# Fitting a nanobody to phosphoheptose isomerase

A phenylalanine, with its broad, oily ring, sits one residue from the end of this phosphoheptose isomerase sequence from Pasteurellaceae. That protein is our target, and the binder is a 119-residue nanobody.

The target sequence: MMLEKIQNSFTESIQLQIAATELLPAKLEQAAKQMQGCLLRGNKIIVCGHGRSYGNAQLLVSHLLHQYEMARPTLYAVQLDLTGTVAGVAVQRNEFDLLYQKQLQAVYREGDIFVCFSPLGNEEAVLNAIHFAKGEGLDIIVFTSNLNEHTQGLLDEEDIEIAIPSMNEARVIEGHLFCVNLLCELVDHLLFS

The starting nanobody: QLQLVESGGGLVQPGGSLRLSCEASGSSISDYIAAWYRQAPGKQRELVAWITIGGKTNYADSVKGRFTISRDNAKNTVYLQMNSLRPEDTAIYYCAAVGPDEALGNMHWGKGTPVTVSS

Co-folded model of the target and the binder:
């Protein structure tokens, strides 16, 4: 029972990666090239990790600020805050759905990229931030899953959805992490090798 | 300490060519990623071309096939060969560079060299 449950989880992860190799490579290449262009313009990557995805957002920003494997310049990335007083006041004022939008309004510049993690693609705070970003002409990279029905209508053809082919949030978050690591390797390769 | 001085800009007719030079001093340009940017009046500065420390070259879509970036480490100089120039290439062209111990948001910049493409 327990050993079989463990083995099934490994099988699920393997099957997900097999499906992903058919679906994600072109999206990841496109995302890396967009991020390269952004960074070389002197613009920044603004990263939002909603809920359980806060860690993936932190890791993405950390890899851009500090070299992952190769010596190279610090890259311009910032994370939108989900914690502390910023979130608490948003809840108190019944404005949690505007949490990321208000922060984005305060820090964005023309030509920046908004990167967000929304495993289910249905979080109103993220959808509102995407809508604001498109109204201001920012490019979007959004990490989602097979359950995403809400972000596609907000994106144009230059925007990128990286949808993990799974309905299991744990597998989706793991898949996003793999993409974060790979994306940072690709960006470093494009800029510095 | 790295300083960059651009030259070679000027007035040219559509279809003409120019070669821009960016002479580095204070450090060896071979230790840096080097780039050419341009800024037209009233527009944002945009990346035109860059060359990595390893010598890989990359170009903006608007200039692919017409512009060539190169580096001569012996002369400590980066070049931008601009062919088949168009009126929309009119801008001030800037040389920029960044080293691996620096931040991409804090590149070294030249003062710029103006390029005008008009009949």
């Amino acid at each position: 029972m327990m050993l079989e449950k463990i083995q099934n989880s490994f099988t699920e992860s393997i099957q997900l990666q097999i499906a992903a190799t058919e679906l994600l490579p072109a999206k990841l290449e496109q995302a890396a090239k967009q991020m390269q262009g952004c960074l070389l313009r002197g613009n920044k990557i603004i990263v939002c990790g909603h809920g359980r995805s806060y860690g993936n957002a932190q890791l993405l920003v950390s890899h851009l600020l500090h070299q992952y494997e190769m010596a190279r310049p610090t890259l311009y990335a910032v994370q939108l805050d989900l914690t502390g007083t910023v979130a608490g006041v948003a809840v108190q004022r019944n404005e949690f759905d505007l949490l990321y939008q208000k922060q984005l309004q305060a820090v964005y510049r023309e030509g920046d990229i908004f990167v967000c993690f929304s495993p289910l693609g249905n979080e109103e705070a993220v959808l509102n931030a995407i809508h604001f970003a498109k109204g201001e002409g920012l490019d979007i990279i959004v990490f989602t899953s097979n359950l995403n029905e809400h972000t596609q209508g907000l994106l144009d053809e230059e925007d990128i959805e990286i949808a993990i082919p799974s309905m299991n949030e744990a597998r989706v978050i793991e898949g996003h992490l793999f993409c974060v690591n790979l994306l940072c390797e690709l960006v470093d390769h494009l800029l510095f090798s | 300490q790295l300083q960059l001085v651009e030259s070679g800009g000027g007035l040219v007719q559509p279809g003409g060519s120019l070669r821009l030079s960016c002479e580095a001093s204070g450090s060896s340009i071979s230790d840096y990623i080097a780039a050419w940017y341009r800024q037209a009046p009233g527009k944002q500065r945009e990346l035109v071309a860059w060359i990595t420390i390893g010598g890989k070259t990359n170009y903006a879509d608007s200039v692919k096939g017409r512009f060539t970036i190169s580096r001569d480490n012996a002369k400590n100089t980066v070049y931008l060969q601009m062919n088949s120039l168009r009126p929309e290439d009119t801008a001030i062209y800037y040389c920029a560079a960044v080293g691996p111990d620096e931040a991409l948001g804090n590149m070294h910049w030249g003062k710029g060299t103006p390029v005008t493409v008009s009949s």

Nothing here is measured in a lab: structures and outcomes alike are computed. Each round mutates the template, meaning the best design so far. Residues are numbered sequentially along each chain, without an antibody scheme, and CDR1 to CDR3 are the nanobody's variable loops.

## Round 1: V98K

Would V98K loosen the nanobody's grip on the target? Yes, its predicted grip loosens. A compact, hydrophobic CDR3 side chain becomes long and positively charged. Neither the start nor the variant docks reliably, so contacts cannot explain the drop.

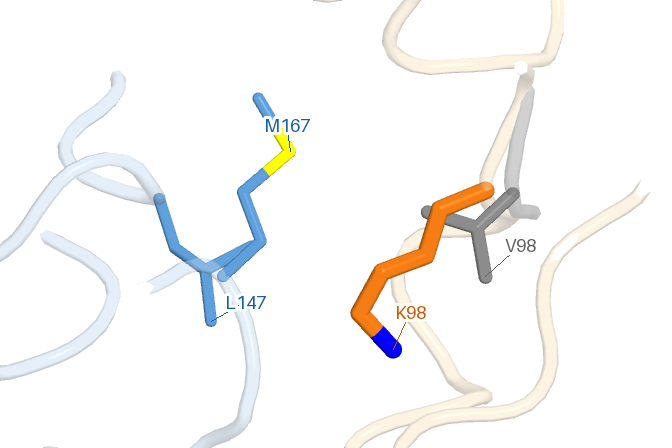
V98K near target Leu147 and Met167, with the old binder laid onto the new pose; in close-ups, old side chains are gray, new ones orange and target residues blue. Throughout, dashed lines are the polar contacts of just the one model drawn; the discussion ignores those that don't recur across predictions.

## Round 2: W50Y

Is it true that W50Y leaves binding unaffected? Yes, predicted binding is essentially unchanged. This CDR2 position stays aromatic, with a smaller ring system, but neither version has a dependable pose. The template keeps Trp50.

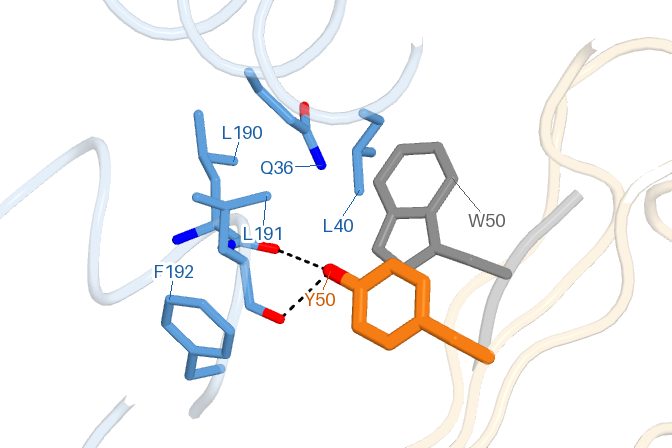
W50Y with target Gln36, Leu40, Leu190, Leu191 and Phe192.

## Round 3: G99Q

Should we expect G99Q to keep, gain or lose binding? It is predicted to lose some. Glutamine adds a polar side chain and may restrict how CDR3 bends, though there are no trustworthy contacts to check. Gly99 stays.

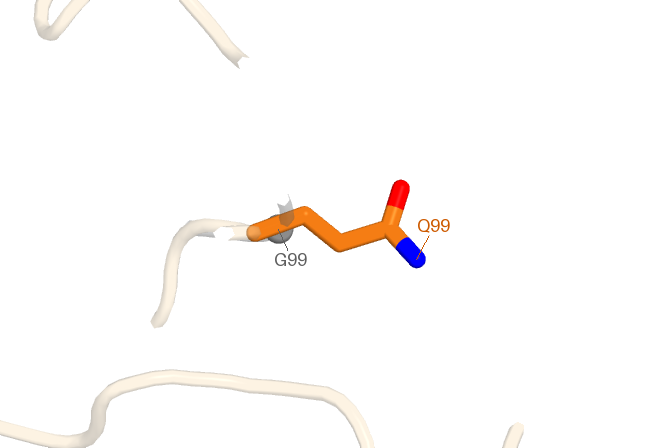
G99Q, with the old binder laid onto the new pose and no target residue close enough to draw.

## Round 4: T52F and K56L

Is binding diminished by T52F together with K56L? Yes, computed binding falls. Both mutations make CDR2 greasier, yet the nanobody still finds no clear seat. Their effects cannot be separated, and both are dropped.

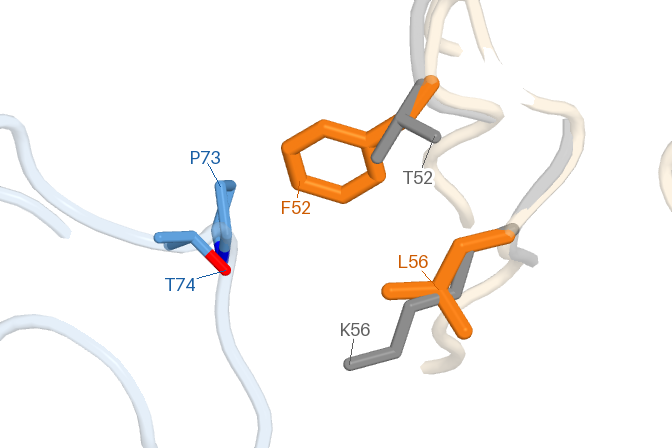
T52F and K56L near target Pro73 and Thr74, with the old binder laid onto the new pose.

## Round 5: G99P and E102L

Would a variant with G99P and E102L lose grip? Yes, its modelled grip slackens. Proline stiffens CDR3 while leucine removes a negative charge, but the docking is too uncertain to say which matters. Neither is kept.

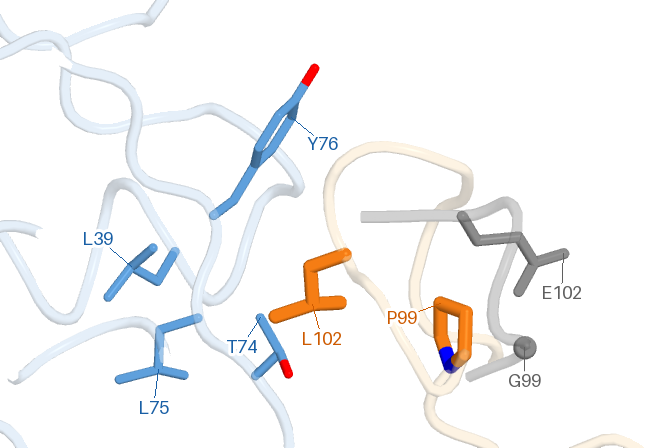
G99P and E102L near target Leu39, Thr74, Leu75 and Tyr76, with the old binder laid onto the new pose.

## Round 6: P100E and L104P

Do P100E and L104P leave binding untouched? No, predicted binding drops. The pair effectively moves a proline along CDR3, adding an acid and removing a leucine. With no settled pose the cause stays open, and the template is unchanged.

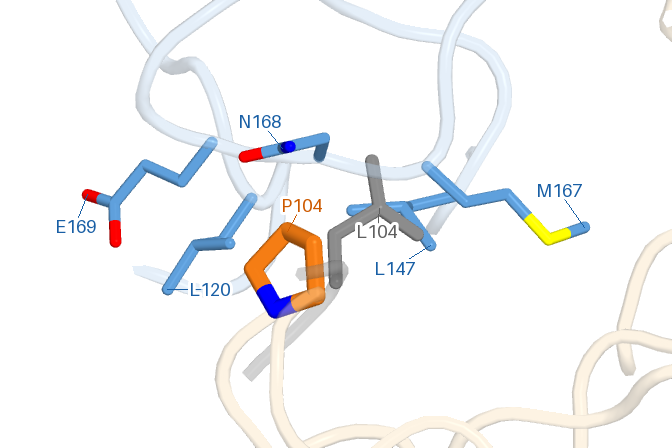
L104P near target Leu120, Leu147, Met167, Asn168 and Glu169, with the old binder laid onto the new pose.

## Round 7: E102K

Is E102K likely to keep, gain or lose binding? The prediction is a loss. The mutation reverses a CDR3 charge, but no reliable structure ties that charge to a target residue. Glu102 remains.

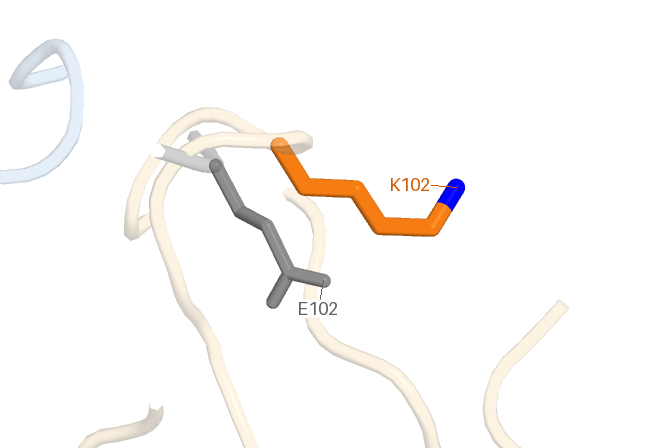
E102K, with no target residue close enough to draw.

## Round 8: G99V

Does G99V diminish binding? Yes, it is predicted to. Like glutamine, valine fares worse than glycine at this CDR3 position, perhaps because the loop needs something small here. The docking is too unsure to test that, and the start is still the template.

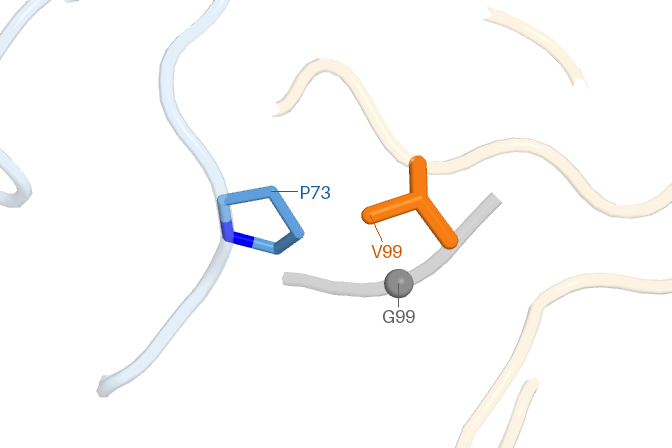
G99V near target Pro73, with the old binder laid onto the new pose.

## Round 9: N58L

If the N58L variant were made, would it lose grip? No, its predicted grip tightens. With Asn58 in CDR2 the nanobody has no clear placement. With Leu58 it does, and the new side chain just grazes target Gln36, Leu40 and Leu190.

Trading a polar amide for a hydrocarbon plausibly suits the neighboring target leucines, although such light contact may not explain the whole gain. N58L joins the template.

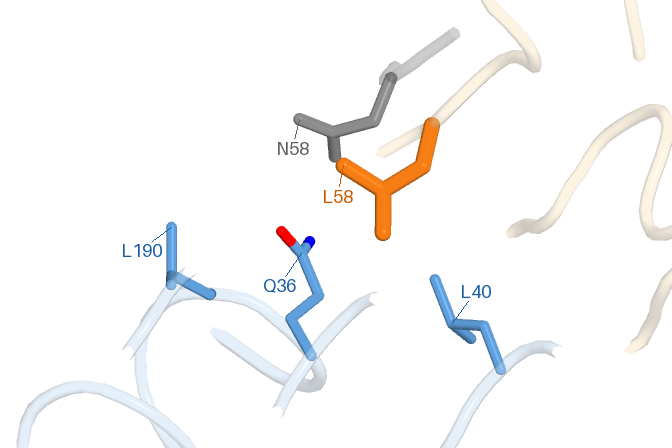
N58L with target Gln36, Leu40 and Leu190.

## Round 10: K56R

Is it true that K56R leaves binding unaffected? Yes, modelled binding is about the same. Lys56 in CDR2 hydrogen-bonds to the backbone of target His189, Leu190 and Ser193, and rests against Ser193. Arginine retains that packing but bonds only to Leu190.

Either positive side chain may suit this spot, since the end of a helix exposes backbone carbonyls. The template keeps lysine.

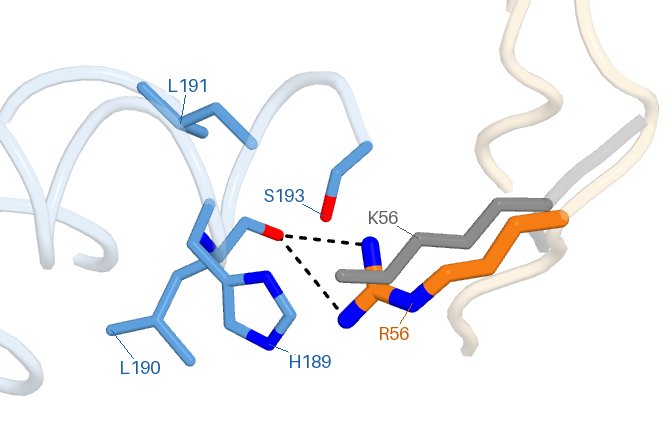
K56R with target His189, Leu190, Leu191 and Ser193.

## Round 11: L104P

Should L104P on its own keep, gain or lose binding? It is expected to lose a great deal. Leu104 in CDR3 nestles against target Leu39 and Leu75, and its backbone hydrogen-bonds to that of target Thr74. With proline, the reliable pose disappears.

Proline lacks both leucine's reach and a backbone NH, so it could spoil the packing and the backbone pairing together. Leu104 stays.

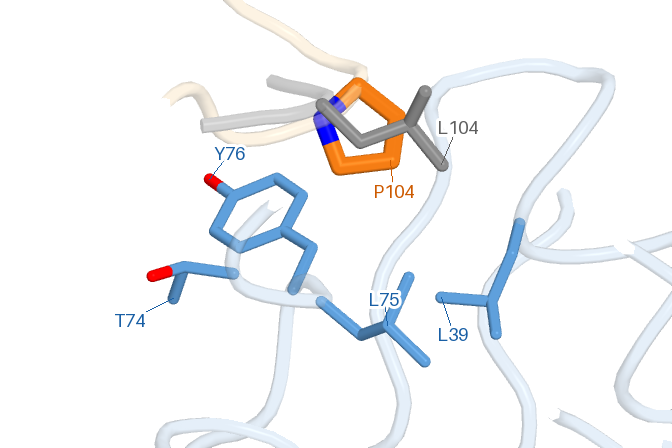
L104P with target Leu39, Thr74, Leu75 and Tyr76.

## Round 12: G99S

Is binding diminished in the G99S variant? No, predicted binding holds about level. Glycine and serine both merely brush target Pro73. Serine's small size may be why it is tolerated, though glutamine and valine were tried on a different template. Gly99 is retained.

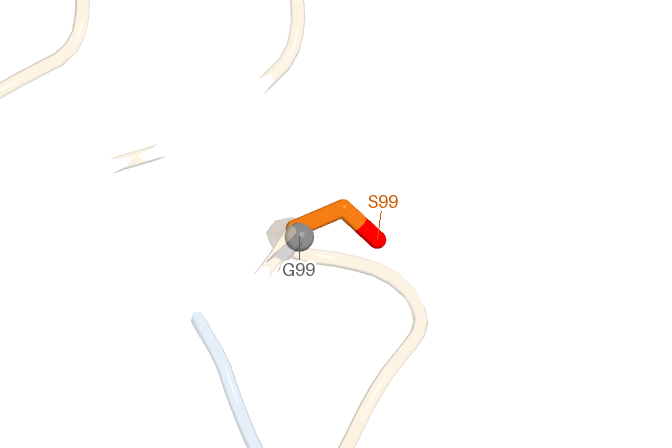
G99S, with no target residue close enough to draw.

## Round 13: G105Y

Would G105Y cost the nanobody some grip? No, its computed grip tightens. Gly105 in CDR3 makes no consistent contact, whereas tyrosine lies against target Thr74, Leu75 and Tyr76. The ring probably helps by covering surface that glycine cannot reach, next to the patch held by binder Leu104. G105Y is carried forward alongside N58L.

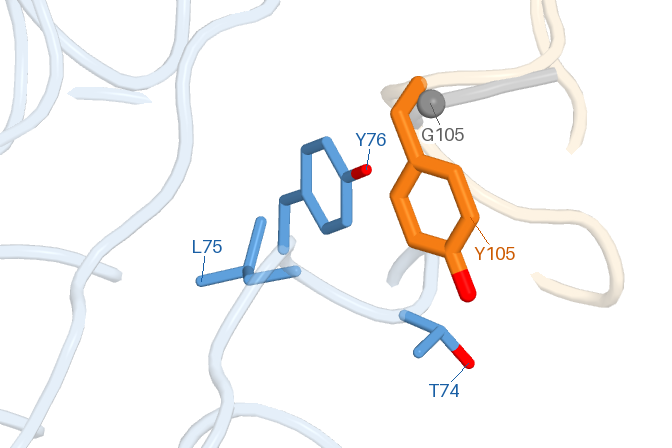
G105Y with target Thr74, Leu75 and Tyr76.

## Round 14: L104N and Y105D

Would L104N with Y105D leave binding as it is? No, predicted binding falls steeply. In the template, these CDR3 side chains together cover target Leu39 and Thr74 through Tyr76. The variant no longer docks convincingly.

Asparagine and aspartate are costly to pull out of water, which likely makes them a poor match for this largely hydrophobic patch. Neither can be blamed alone, and both are discarded.

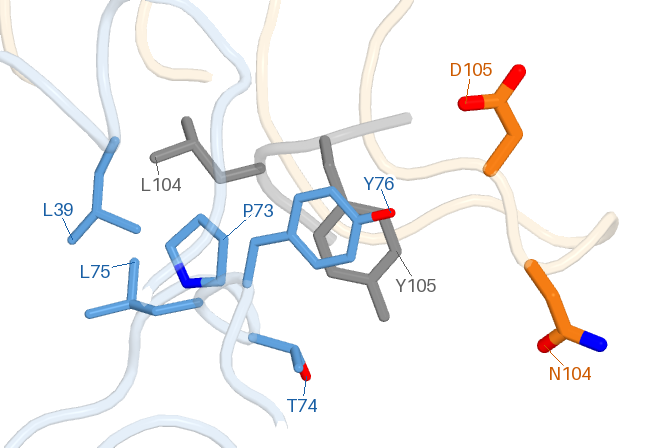
L104N and Y105D near target Leu39 and Pro73 through Tyr76, with the variant laid onto the earlier design's pose.

## Round 15: P100L and Y105F

Are P100L and Y105F together expected to keep, gain or lose binding? They are predicted to gain. In CDR3, Pro100 sits against target Ala71 and Arg72, while Leu100 keeps only Ala71. Phe105 covers the same target residues as tyrosine, Thr74 through Tyr76, suggesting that this packing needs no hydroxyl.

A freer loop or a more hydrophobic ring could help, but the contacts do not explain the gain or credit either mutation. Both enter the template.

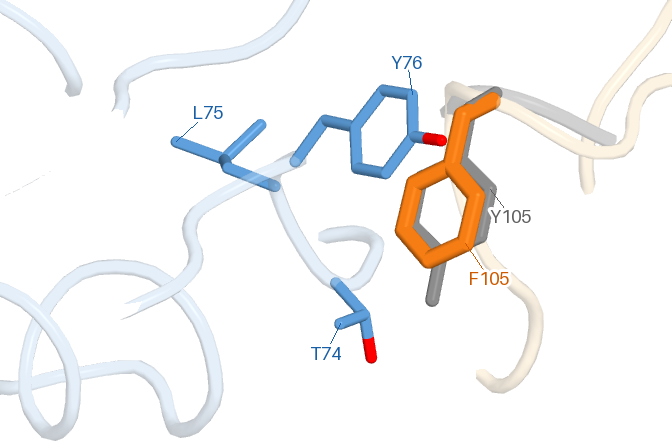
Y105F with target Thr74, Leu75 and Tyr76.

## Round 16: V98A and E102Q

Is binding diminished with V98A and E102Q? Yes, the predicted loss is large. In the template's CDR3, Val98 presses on target Pro73 and Glu102 pairs backbone to backbone with target Thr74. The variant cannot be placed with confidence.

Alanine may leave a gap over the proline ring. Glutamine could in principle keep the backbone bond, but its missing charge may matter too. The pair is dropped, with the cause unresolved.

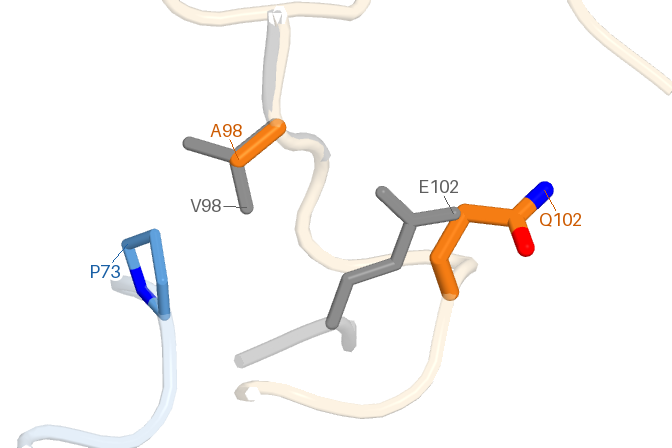
V98A and E102Q near target Pro73, with the variant laid onto the earlier design's pose.

## Round 17: W50L

If W50L were made, would the grip loosen? Yes, the modelled grip loosens. Trp50 in CDR2 leans on target Leu40 and Phe192 and hydrogen-bonds to the backbone of Leu191. Leucine only skims Leu40 and Leu191, and a new contact between binder Leu100 and target Arg72 does not make up the difference.

Hydrophobicity alone seems insufficient. Tyrosine, neutral in the unsettled starting design, shares tryptophan's aromatic face and ability to donate a hydrogen bond, while leucine has neither. Trp50 stays.

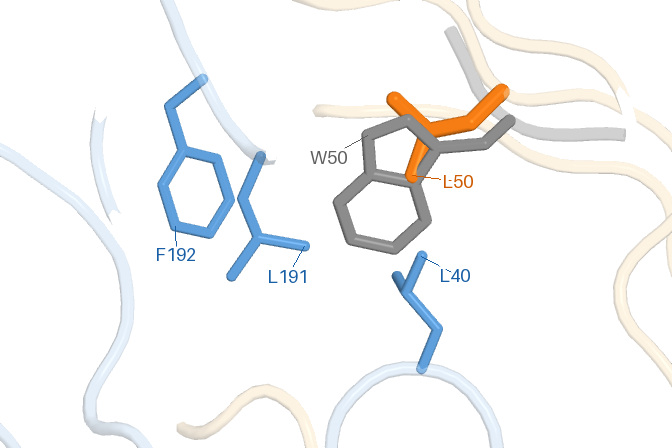
W50L with target Leu40, Leu191 and Phe192.

## Round 18: E102H

Is it true that E102H leaves binding unaffected? No, predicted binding drops. Histidine preserves the backbone bond to target Thr74, but elsewhere in CDR3, Phe105 loses its packing on Thr74 and Leu100 picks up target Arg72.

The side chain may influence how the loop sits. Every variant that replaces this glutamate fares worse, alone or with a second mutation, although no contact shows why an acid should be preferred. Glu102 is kept.

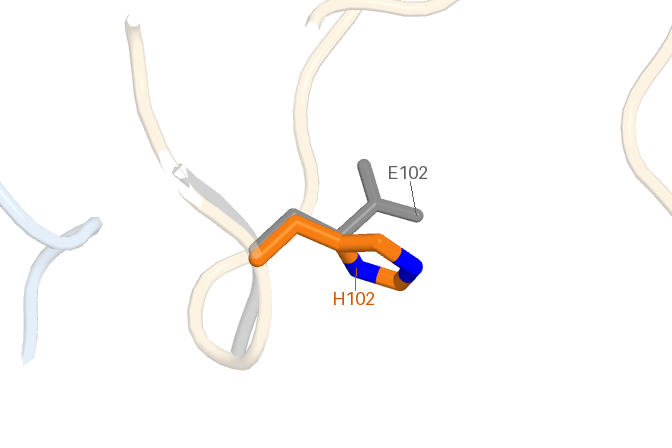
E102H, with no target residue close enough to draw.

## The design with N58L, P100L and G105F

The best design overall comes from round 15 and differs from the start by N58L, P100L and G105F. Its predicted binding is far better than the start's, though the modelled interface is only moderately certain.

Its sequence: QLQLVESGGGLVQPGGSLRLSCEASGSSISDYIAAWYRQAPGKQRELVAWITIGGKTLYADSVKGRFTISRDNAKNTVYLQMNSLRPEDTAIYYCAAVGLDEALFNMHWGKGTPVTVSS

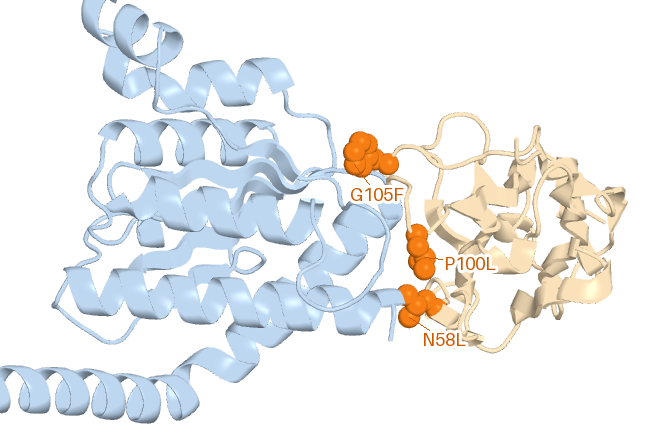
The whole final complex, with the target pale blue, the binder pale orange and the side chains that differ from the start as orange spheres.

## What this target wants from a binder

The predictions favor hydrophobic packing supported by hydrogen bonds to the target's backbone. Along the target loop from Ala71 to Tyr76, CDR3 supplies most of this. Val98 meets target Pro73, Leu100 meets Ala71, Leu104 spans Leu39 and Leu75, and an aromatic ring at binder position 105 covers Thr74 through Tyr76. The backbones of binder Glu102 and Leu104 pair with target Thr74.

At the target's helices, the predictions favor a large aromatic hydrogen-bond donor at binder position 50, where tryptophan joins binder Ile33 and Thr52 around target Phe192. They accept lysine or arginine at 56 and prefer leucine to asparagine at 58. Framework residues Tyr37 and Leu47 also engage target Leu40, though no round tests them.

The predictions disfavor proline at binder position 104, short polar residues at 104 and 105 together, leucine at 50, and replacing Val98 or Glu102. Position 99 appears best kept small.